Side-chain preferences of a nanobody modelled against a DUF4873 domain

A tryptophan on a loop is the most distinctive residue of the site examined here, on a DUF4873 domain-containing protein from Actinomycetes. Beside that loop run strands bearing arginines, acidic residues and aromatic rings. The binder is a nanobody (VHH) of 116 residues.

Target sequence: MTGHDQHDEDGYTGPAKLLLGDSELDVEVELRGHFQPIDGYYHWYGRVRADERVSEAAAGKKQPVEIHTPQGKARGELSDPDPWDRYRITGTSTPPFQVPTTLDQVAG

Starting nanobody sequence: QVQLVESGGGLVQPRGSLRLSCAASGFTGIPVLTSWYRQAPGKEREMVSTIWSRSGRANYSDSVKGRFTISRDNAKNTVYLHMNSLKPEDTAVYYCNAEQGFYEPWGQGTQVTVSS

Co-folded model of the target and the binder:
């Protein structure tokens, strides 16, 4: 049992397909998300595990991407590699993973 | 408002130890990643260590690997940097940073000085 049981569960960790330019790359990701009341959008974000193919294709620039997980797909933006070549990926609206509805489907 | 507050810096002798804290408040959700950076006089800011909130996985720069340990206390929403075997080249202002959606707040920094 966690100390904060809700919304810590939104996200996805595991394999994904990253569509970057003309490349389709099988990568590993760790993603989170939450609904932001101030702007009214769902925000999802995280990092792509270090992968030389991603670094070569992105060339250190912000790139539009599409990401597919077993739970869904979404468009986003790839940017801001860290010194371990983990690229940041972000987006809004529908995430590339399933999100329980707070009113109807949250098991607690 | 989203805030990060660093603490725990100070003056320490070589081979000494120090624990830095980065306390977070005001976040809507849990950050994906919390990082420690440092900037020594006359040098570029460099990333020191990172920790994932969900998995707990950590990374370290080569210059600190084996000497520093990053950890997270979810109940206190605080990230720690345990610094051991300190060297004069570790002298810097240390900053923490967190990633959550569009927000990437920084702390004000805490000075670490390792005397020779």
């Amino acid at each position: 049992m966690t100390g904060h049981d809700q919304h810590d569960e939104d996200g996805y960790t595991g394999p994904a397909k990253l569509l970057l330019g003309d490349s389709e790359l099988d990568v590993e990701v760790e993603l989170r998300g939450h609904f932001q009341p101030i702007d009214g959008y769902y925000h999802w974000y995280g990092r792509v595990r270090a992968d030389e193919r991603v670094s070569e294709a992105a060339a250190g620039k912000k790139q539009p991407v599409e990401i597919h997980t077993p739970q869904g797909k979404a468009r986003g933006e790839l940017s801001d590699p860290d010194p371990w070549d983990r690229y940041r990926i972000t987006g809004t609206s529908t995430p590339p993973f399933q999100v329980p509805t707070t009113l109807d489907q949250v098991a607690g | 408002q989203v805030q990060l507050v660093e603490s725990g810096g100070g003056l320490v002798q070589p081979r000494g130890s120090l624990r830095l804290s980065c306390a977070a408040s005001g976040f809507t959700g849990i950050p994906v990643l919390t990082s420690w950076y440092r900037q020594a006089p006359g040098k570029e800011r460099e990333m020191v260590s990172t920790i994932w909130s969900r998995s707990g996985r950590a990374n370290y720069s080569d210059s600190v690997k084996g000497r520093f340990t990053i950890s997270r206390d979810n109940a206190k929403n605080t990230v720690y940097l345990h610094m051991n075997s300190l060297k004069p080249e570790d002298t810097a202002v240390y900053y923490c940073n967190a990633e959550q959606g569009f927000y990437e707040p920084w702390g004000q920094g805490t000075q670490v000085t390792v005397s020779s």

All structures and outcomes below come from computation, and none has been measured in an assay. Residues are numbered sequentially along each chain, without an antibody numbering scheme. Each variant is made from, and compared with, the best design so far, called the incumbent.

At the outset, the nanobody's CDR1 lies against target R32, H34 and Y45, and its CDR2 meets target E30, R47 and R86. Its CDR3 reaches target H43, R47 and R88, while framework and CDR2 residues cover the target's tryptophan, W84.

1. Relative to the incumbent, the variant with S to R at position 55 is predicted to bind worse. In CDR2, the serine donates a hydrogen bond to target E30. Arginine could in principle pair with that glutamate, but the variant cannot be placed on the target with confidence. Its length may be unsuitable where a short side chain already reaches the acid.

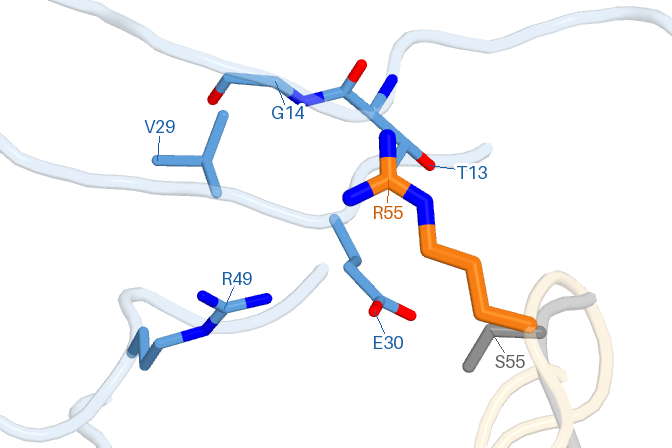
S to R at position 55, overlaid on the earlier pose near target T13, E30 and R49, with the old side chain gray, the new one orange and target residues blue. These views use one predicted model apiece and draw its polar contacts as dashes; the description keeps to bonds found in a majority of the models.

2. The predicted change in binding for S to G at position 55 is a decrease. Glycine removes the hydroxyl that bonds to target E30 and makes the backbone more flexible, and no reliable complex emerges. Since the smallest residue also fares poorly, bulk alone is unlikely to explain the preference for serine.

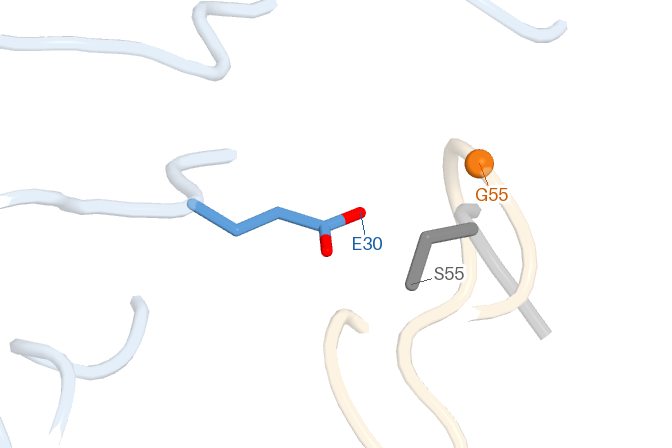
S to G at position 55, beside target E30.

3. Under E to L at position 99, modelled binding to the target is worse. This CDR3 glutamate forms a salt bridge with target R47. Leucine has a broadly similar size but no charge, and the variant's placement becomes uncertain. A hydrocarbon side chain is plausibly a poor partner for this arginine-rich part of the surface.

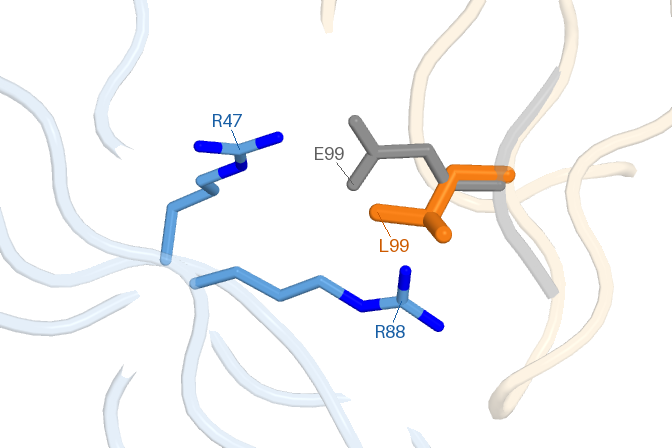
E to L at position 99, overlaid on the earlier pose near target R47 and R88.

4. With S to Y at position 55, predicted engagement of the target wanes. Tyrosine has a hydroxyl, as serine does, but carries it at the far end of a rigid ring. The complex is too uncertain for its contacts to be read, though that hydroxyl probably cannot occupy the position from which serine bonds to target E30.

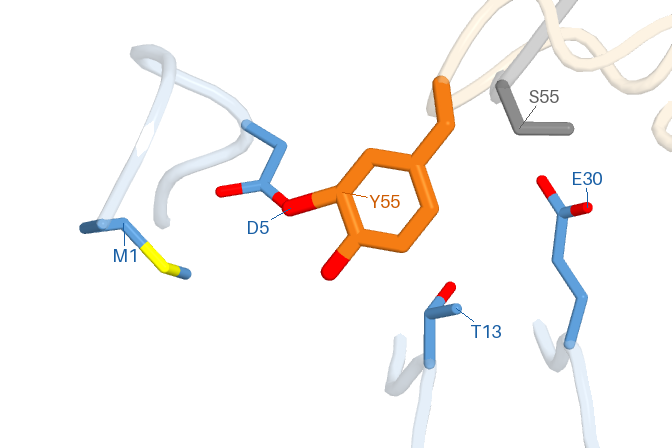
S to Y at position 55, with target M1, D5, T13 and E30.

5. For binding to the target, P to E at position 31 is predicted to be harmful. The CDR1 proline only grazes target R32. Although glutamate offers a complementary charge, no dependable binding arrangement results. Proline restricts the backbone, so its value may lie in shaping the loop for neighbouring residues.

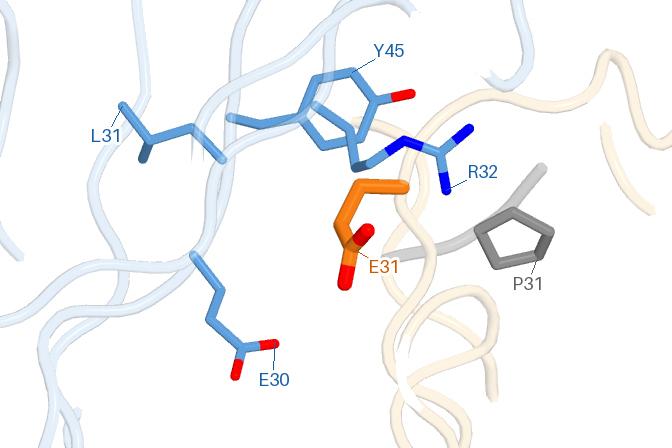
P to E at position 31, overlaid on the earlier pose near target E30, L31, R32 and Y45.

6. The variant with A to T at position 58 is computed to bind worse than the incumbent. This CDR2 alanine makes no consistent contact with the target, yet with threonine the modelled complex becomes doubtful. The contacts do not explain the result. The starting interface may be easily unsettled, which argues for caution in interpreting the other variants that lack a clear placement.

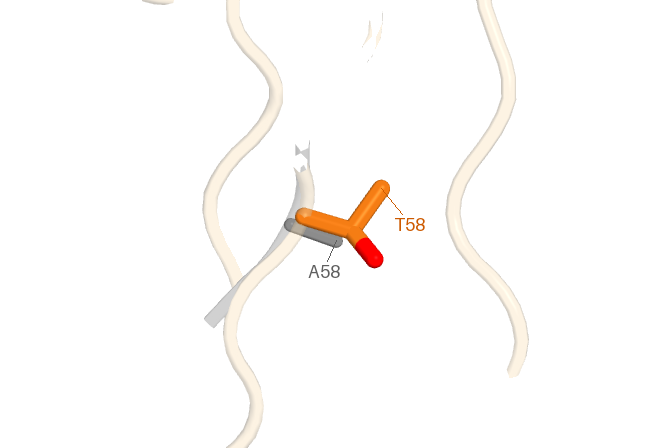
A to T at position 58, with no target residue near enough to be drawn.

7. For W to D at position 52, the computed change in binding is a decrease. The CDR2 tryptophan rests against target E30, R47 and R86, where its broad ring suits the long arginine side chains. Aspartate could attract those arginines, but it covers far less surface and could repel E30. The variant finds no convincing position, suggesting that charge cannot replace this packing.

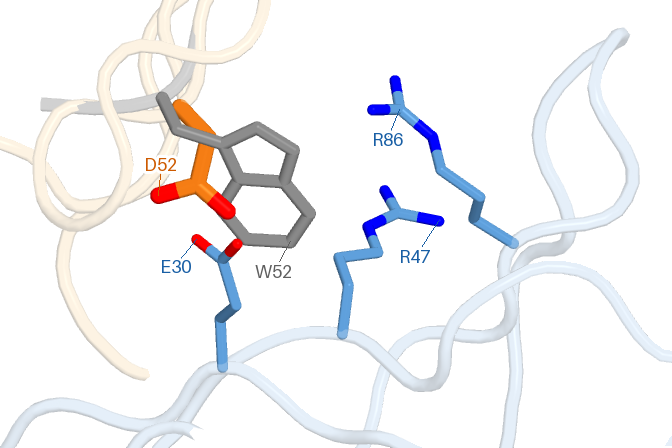
W to D at position 52, overlaid on the earlier pose near target E30, R47 and R86.

8. Under S to T at position 55, binding is expected to be worse. Threonine keeps a hydroxyl at the same reach as the one that bonds to target E30, adding only a methyl group, and even so the complex is not reliably predicted. Taken with arginine, glycine and tyrosine, this suggests that the position favors a small, unbranched hydrogen-bond donor. The starting design remains the incumbent.

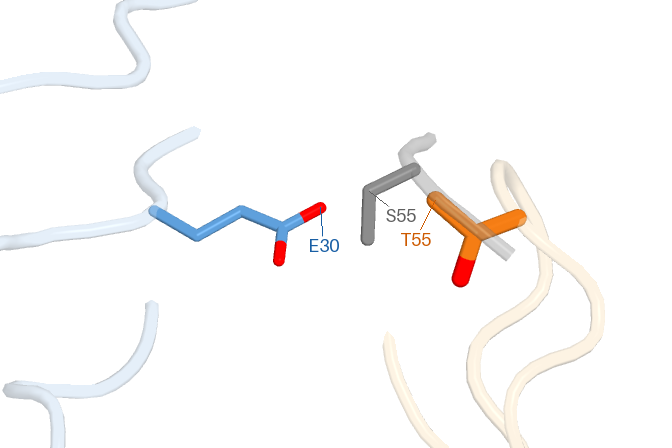
S to T at position 55, beside target E30.

9. With T to L at position 28, predicted engagement of the target intensifies. The CDR1 threonine lies against target H34. Leucine keeps that contact and extends to target Q36, which the nanobody's Y103 now also touches. A longer nonpolar side chain probably covers the histidine and its surroundings more fully. This variant becomes the incumbent.

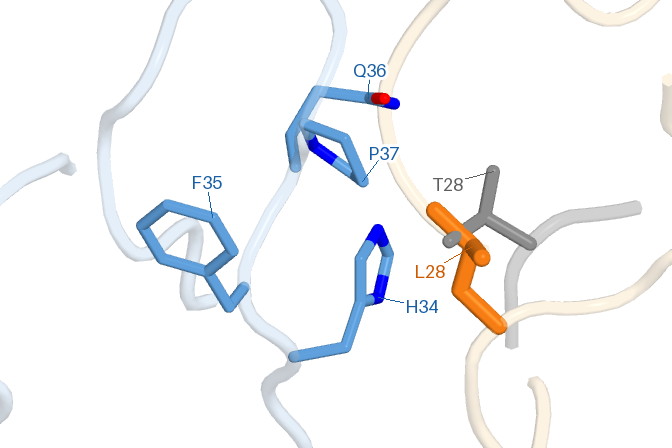
T to L at position 28, with target H34, F35, Q36 and P37.

10. For binding to the target, I to D at position 30 is computed to be beneficial. In the incumbent, this CDR1 isoleucine sits against target E9 and makes a backbone hydrogen bond to target Y45. Aspartate instead forms a salt bridge with target R32, while nanobody Y103 loses its contact with target Q36. The charge pair appears to outweigh what is given up, and the edit is carried forward alongside L28.

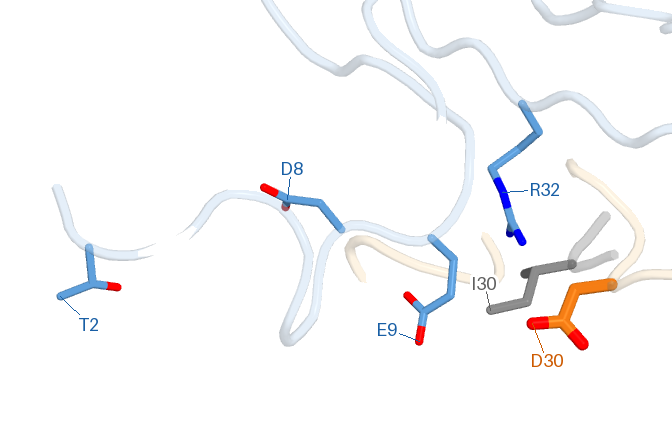
I to D at position 30, with target D8, E9 and R32.

11. Relative to the new incumbent, the variant with S to G at position 53 is expected to bind worse. The CDR2 serine hydrogen-bonds to target R32, whereas glycine only brushes target E30 and R32. Nanobody D30 also loses its salt bridge with that arginine. Further away, nanobody Q100 and F102 part from target H34 and T90 respectively, although nanobody L33 gains contact with target R86. The serine may help hold the arginine where the aspartate can reach it.

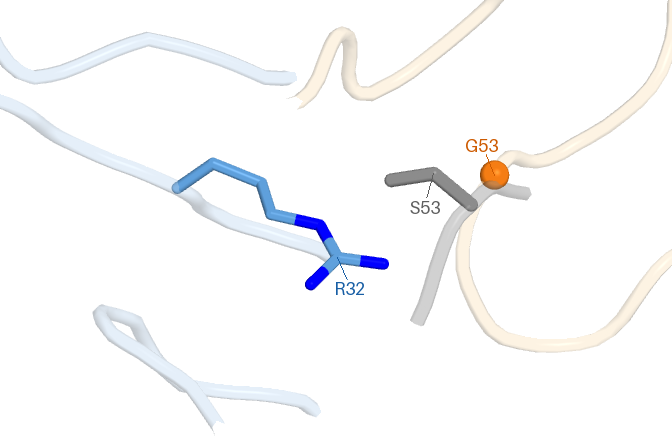
S to G at position 53, beside target R32.

12. The predicted change in binding for Q to K at position 100 is a large decrease. The CDR3 glutamine lies against target H34 and Y45, and lysine retains only Y45. Nanobody F102 gains contact with target T92, but nanobody D30 now sits near the like charge of target E9. The lost histidine contact is at most a partial explanation, and an added positive charge may be unwelcome on a face rich in arginine.

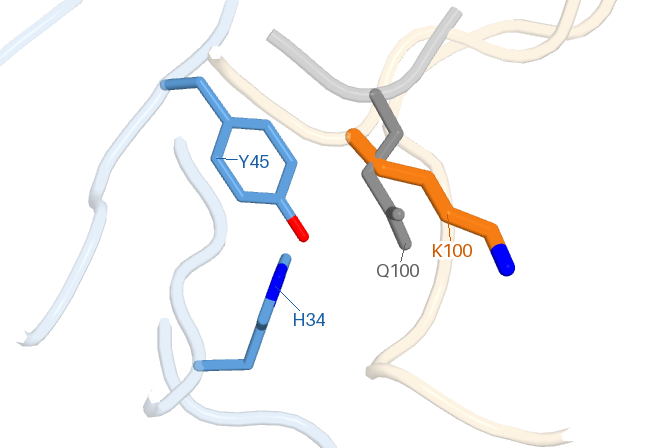
Q to K at position 100, with target H34 and Y45.

13. Under L to S at position 28, modelled binding is far worse. In the current incumbent the leucine contacts target H34, and serine does too, so the identity of the partner does not account for the drop. The likelier difference is how much nonpolar surface meets the ring, in keeping with the earlier advantage of leucine over threonine.

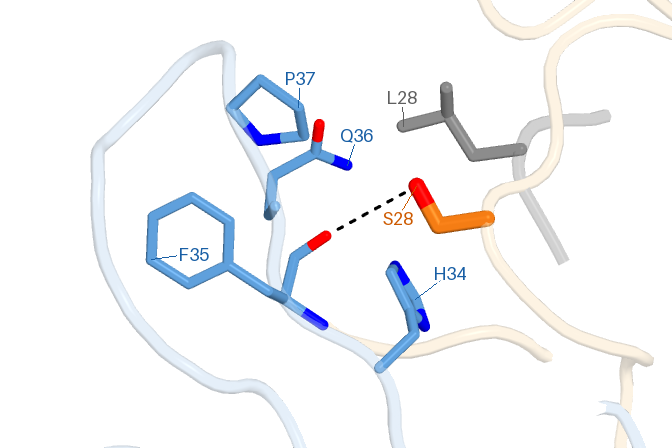
L to S at position 28, with target H34, F35, Q36 and P37.

14. With D to L at position 30, predicted engagement of the target wanes sharply. Leucine still rests against target R32 and makes a backbone hydrogen bond to target Y45, and nanobody F102 gains target T92, but the salt bridge with R32 is gone. Both isoleucine and leucine fare worse than aspartate here, which points to negative charge as the useful property.

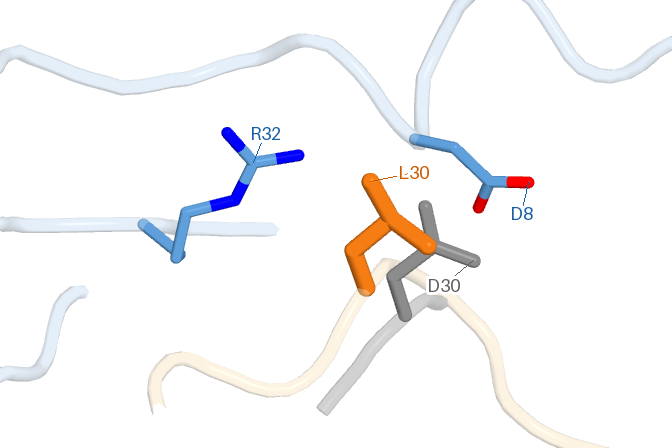
D to L at position 30, with target D8 and R32.

15. For binding to the target, G to I at position 101 is predicted to be very harmful. This CDR3 glycine makes only glancing contact with target Y45, R88 and T90, and with isoleucine the model no longer settles on a credible complex. There may be no room for a branched side chain, or the loop may need a backbone conformation that glycine adopts readily.

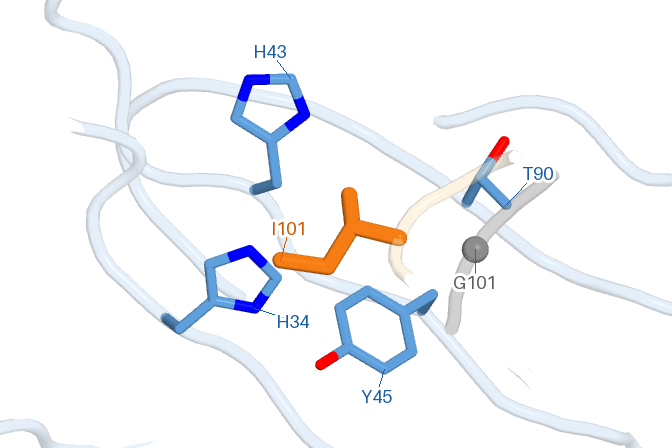
G to I at position 101, overlaid on the earlier pose near target H34, H43, Y45 and T90.

16. Relative to the incumbent, the variant with E to D at position 99 is predicted to bind better. The glutamate by now forms salt bridges with both target R47 and R88, and aspartate keeps them with a shorter side chain. New contacts appear between nanobody V32 and target E30, nanobody L33 and target R47, and nanobody Y37 and target P83, while nanobody Q100 leaves target H34. The shorter acid may let the surfaces sit closer while preserving the charge that leucine lacked. This edit is kept.

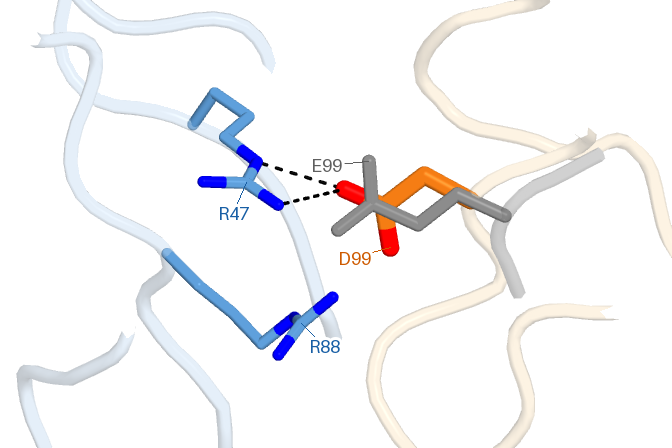
E to D at position 99, with target R47 and R88.

The best design overall combines T to L at position 28, I to D at position 30 and E to D at position 99. It is predicted to bind far better than the starting nanobody, and its interface is modelled with confidence.

Final nanobody sequence: QVQLVESGGGLVQPRGSLRLSCAASGFLGDPVLTSWYRQAPGKEREMVSTIWSRSGRANYSDSVKGRFTISRDNAKNTVYLHMNSLKPEDTAVYYCNADQGFYEPWGQGTQVTVSS

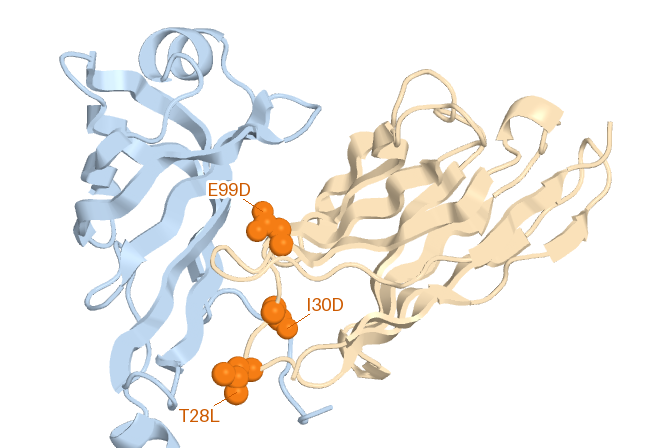
The whole final complex, with the target pale blue, the nanobody pale orange and the side chains that differ from the start shown as orange spheres.

The predictions favor a binder that meets this target's arginines with short acids: aspartate at nanobody position 30 for target R32, and at position 99 for target R47 and R88, which nanobody E104 also engages. They favor serine at positions 53 and 55, bonding to target R32 and E30 respectively. Packing is best supplied by leucine at position 28 against target H34 and tryptophan at position 52 against target E30, R47 and R86. Nanobody M47, T50 and N59 cover target W84 in the final model, but are untested by any edit.

The same predictions favor retaining nanobody P31, A58, Q100 and G101, although the reasons are less certain. They weigh against hydrocarbon side chains in place of the acids at positions 30 and 99, small polar residues at 28 or 52, removal of the hydroxyl at 53 or 55, a larger residue at 55 or 101, and lysine at 100.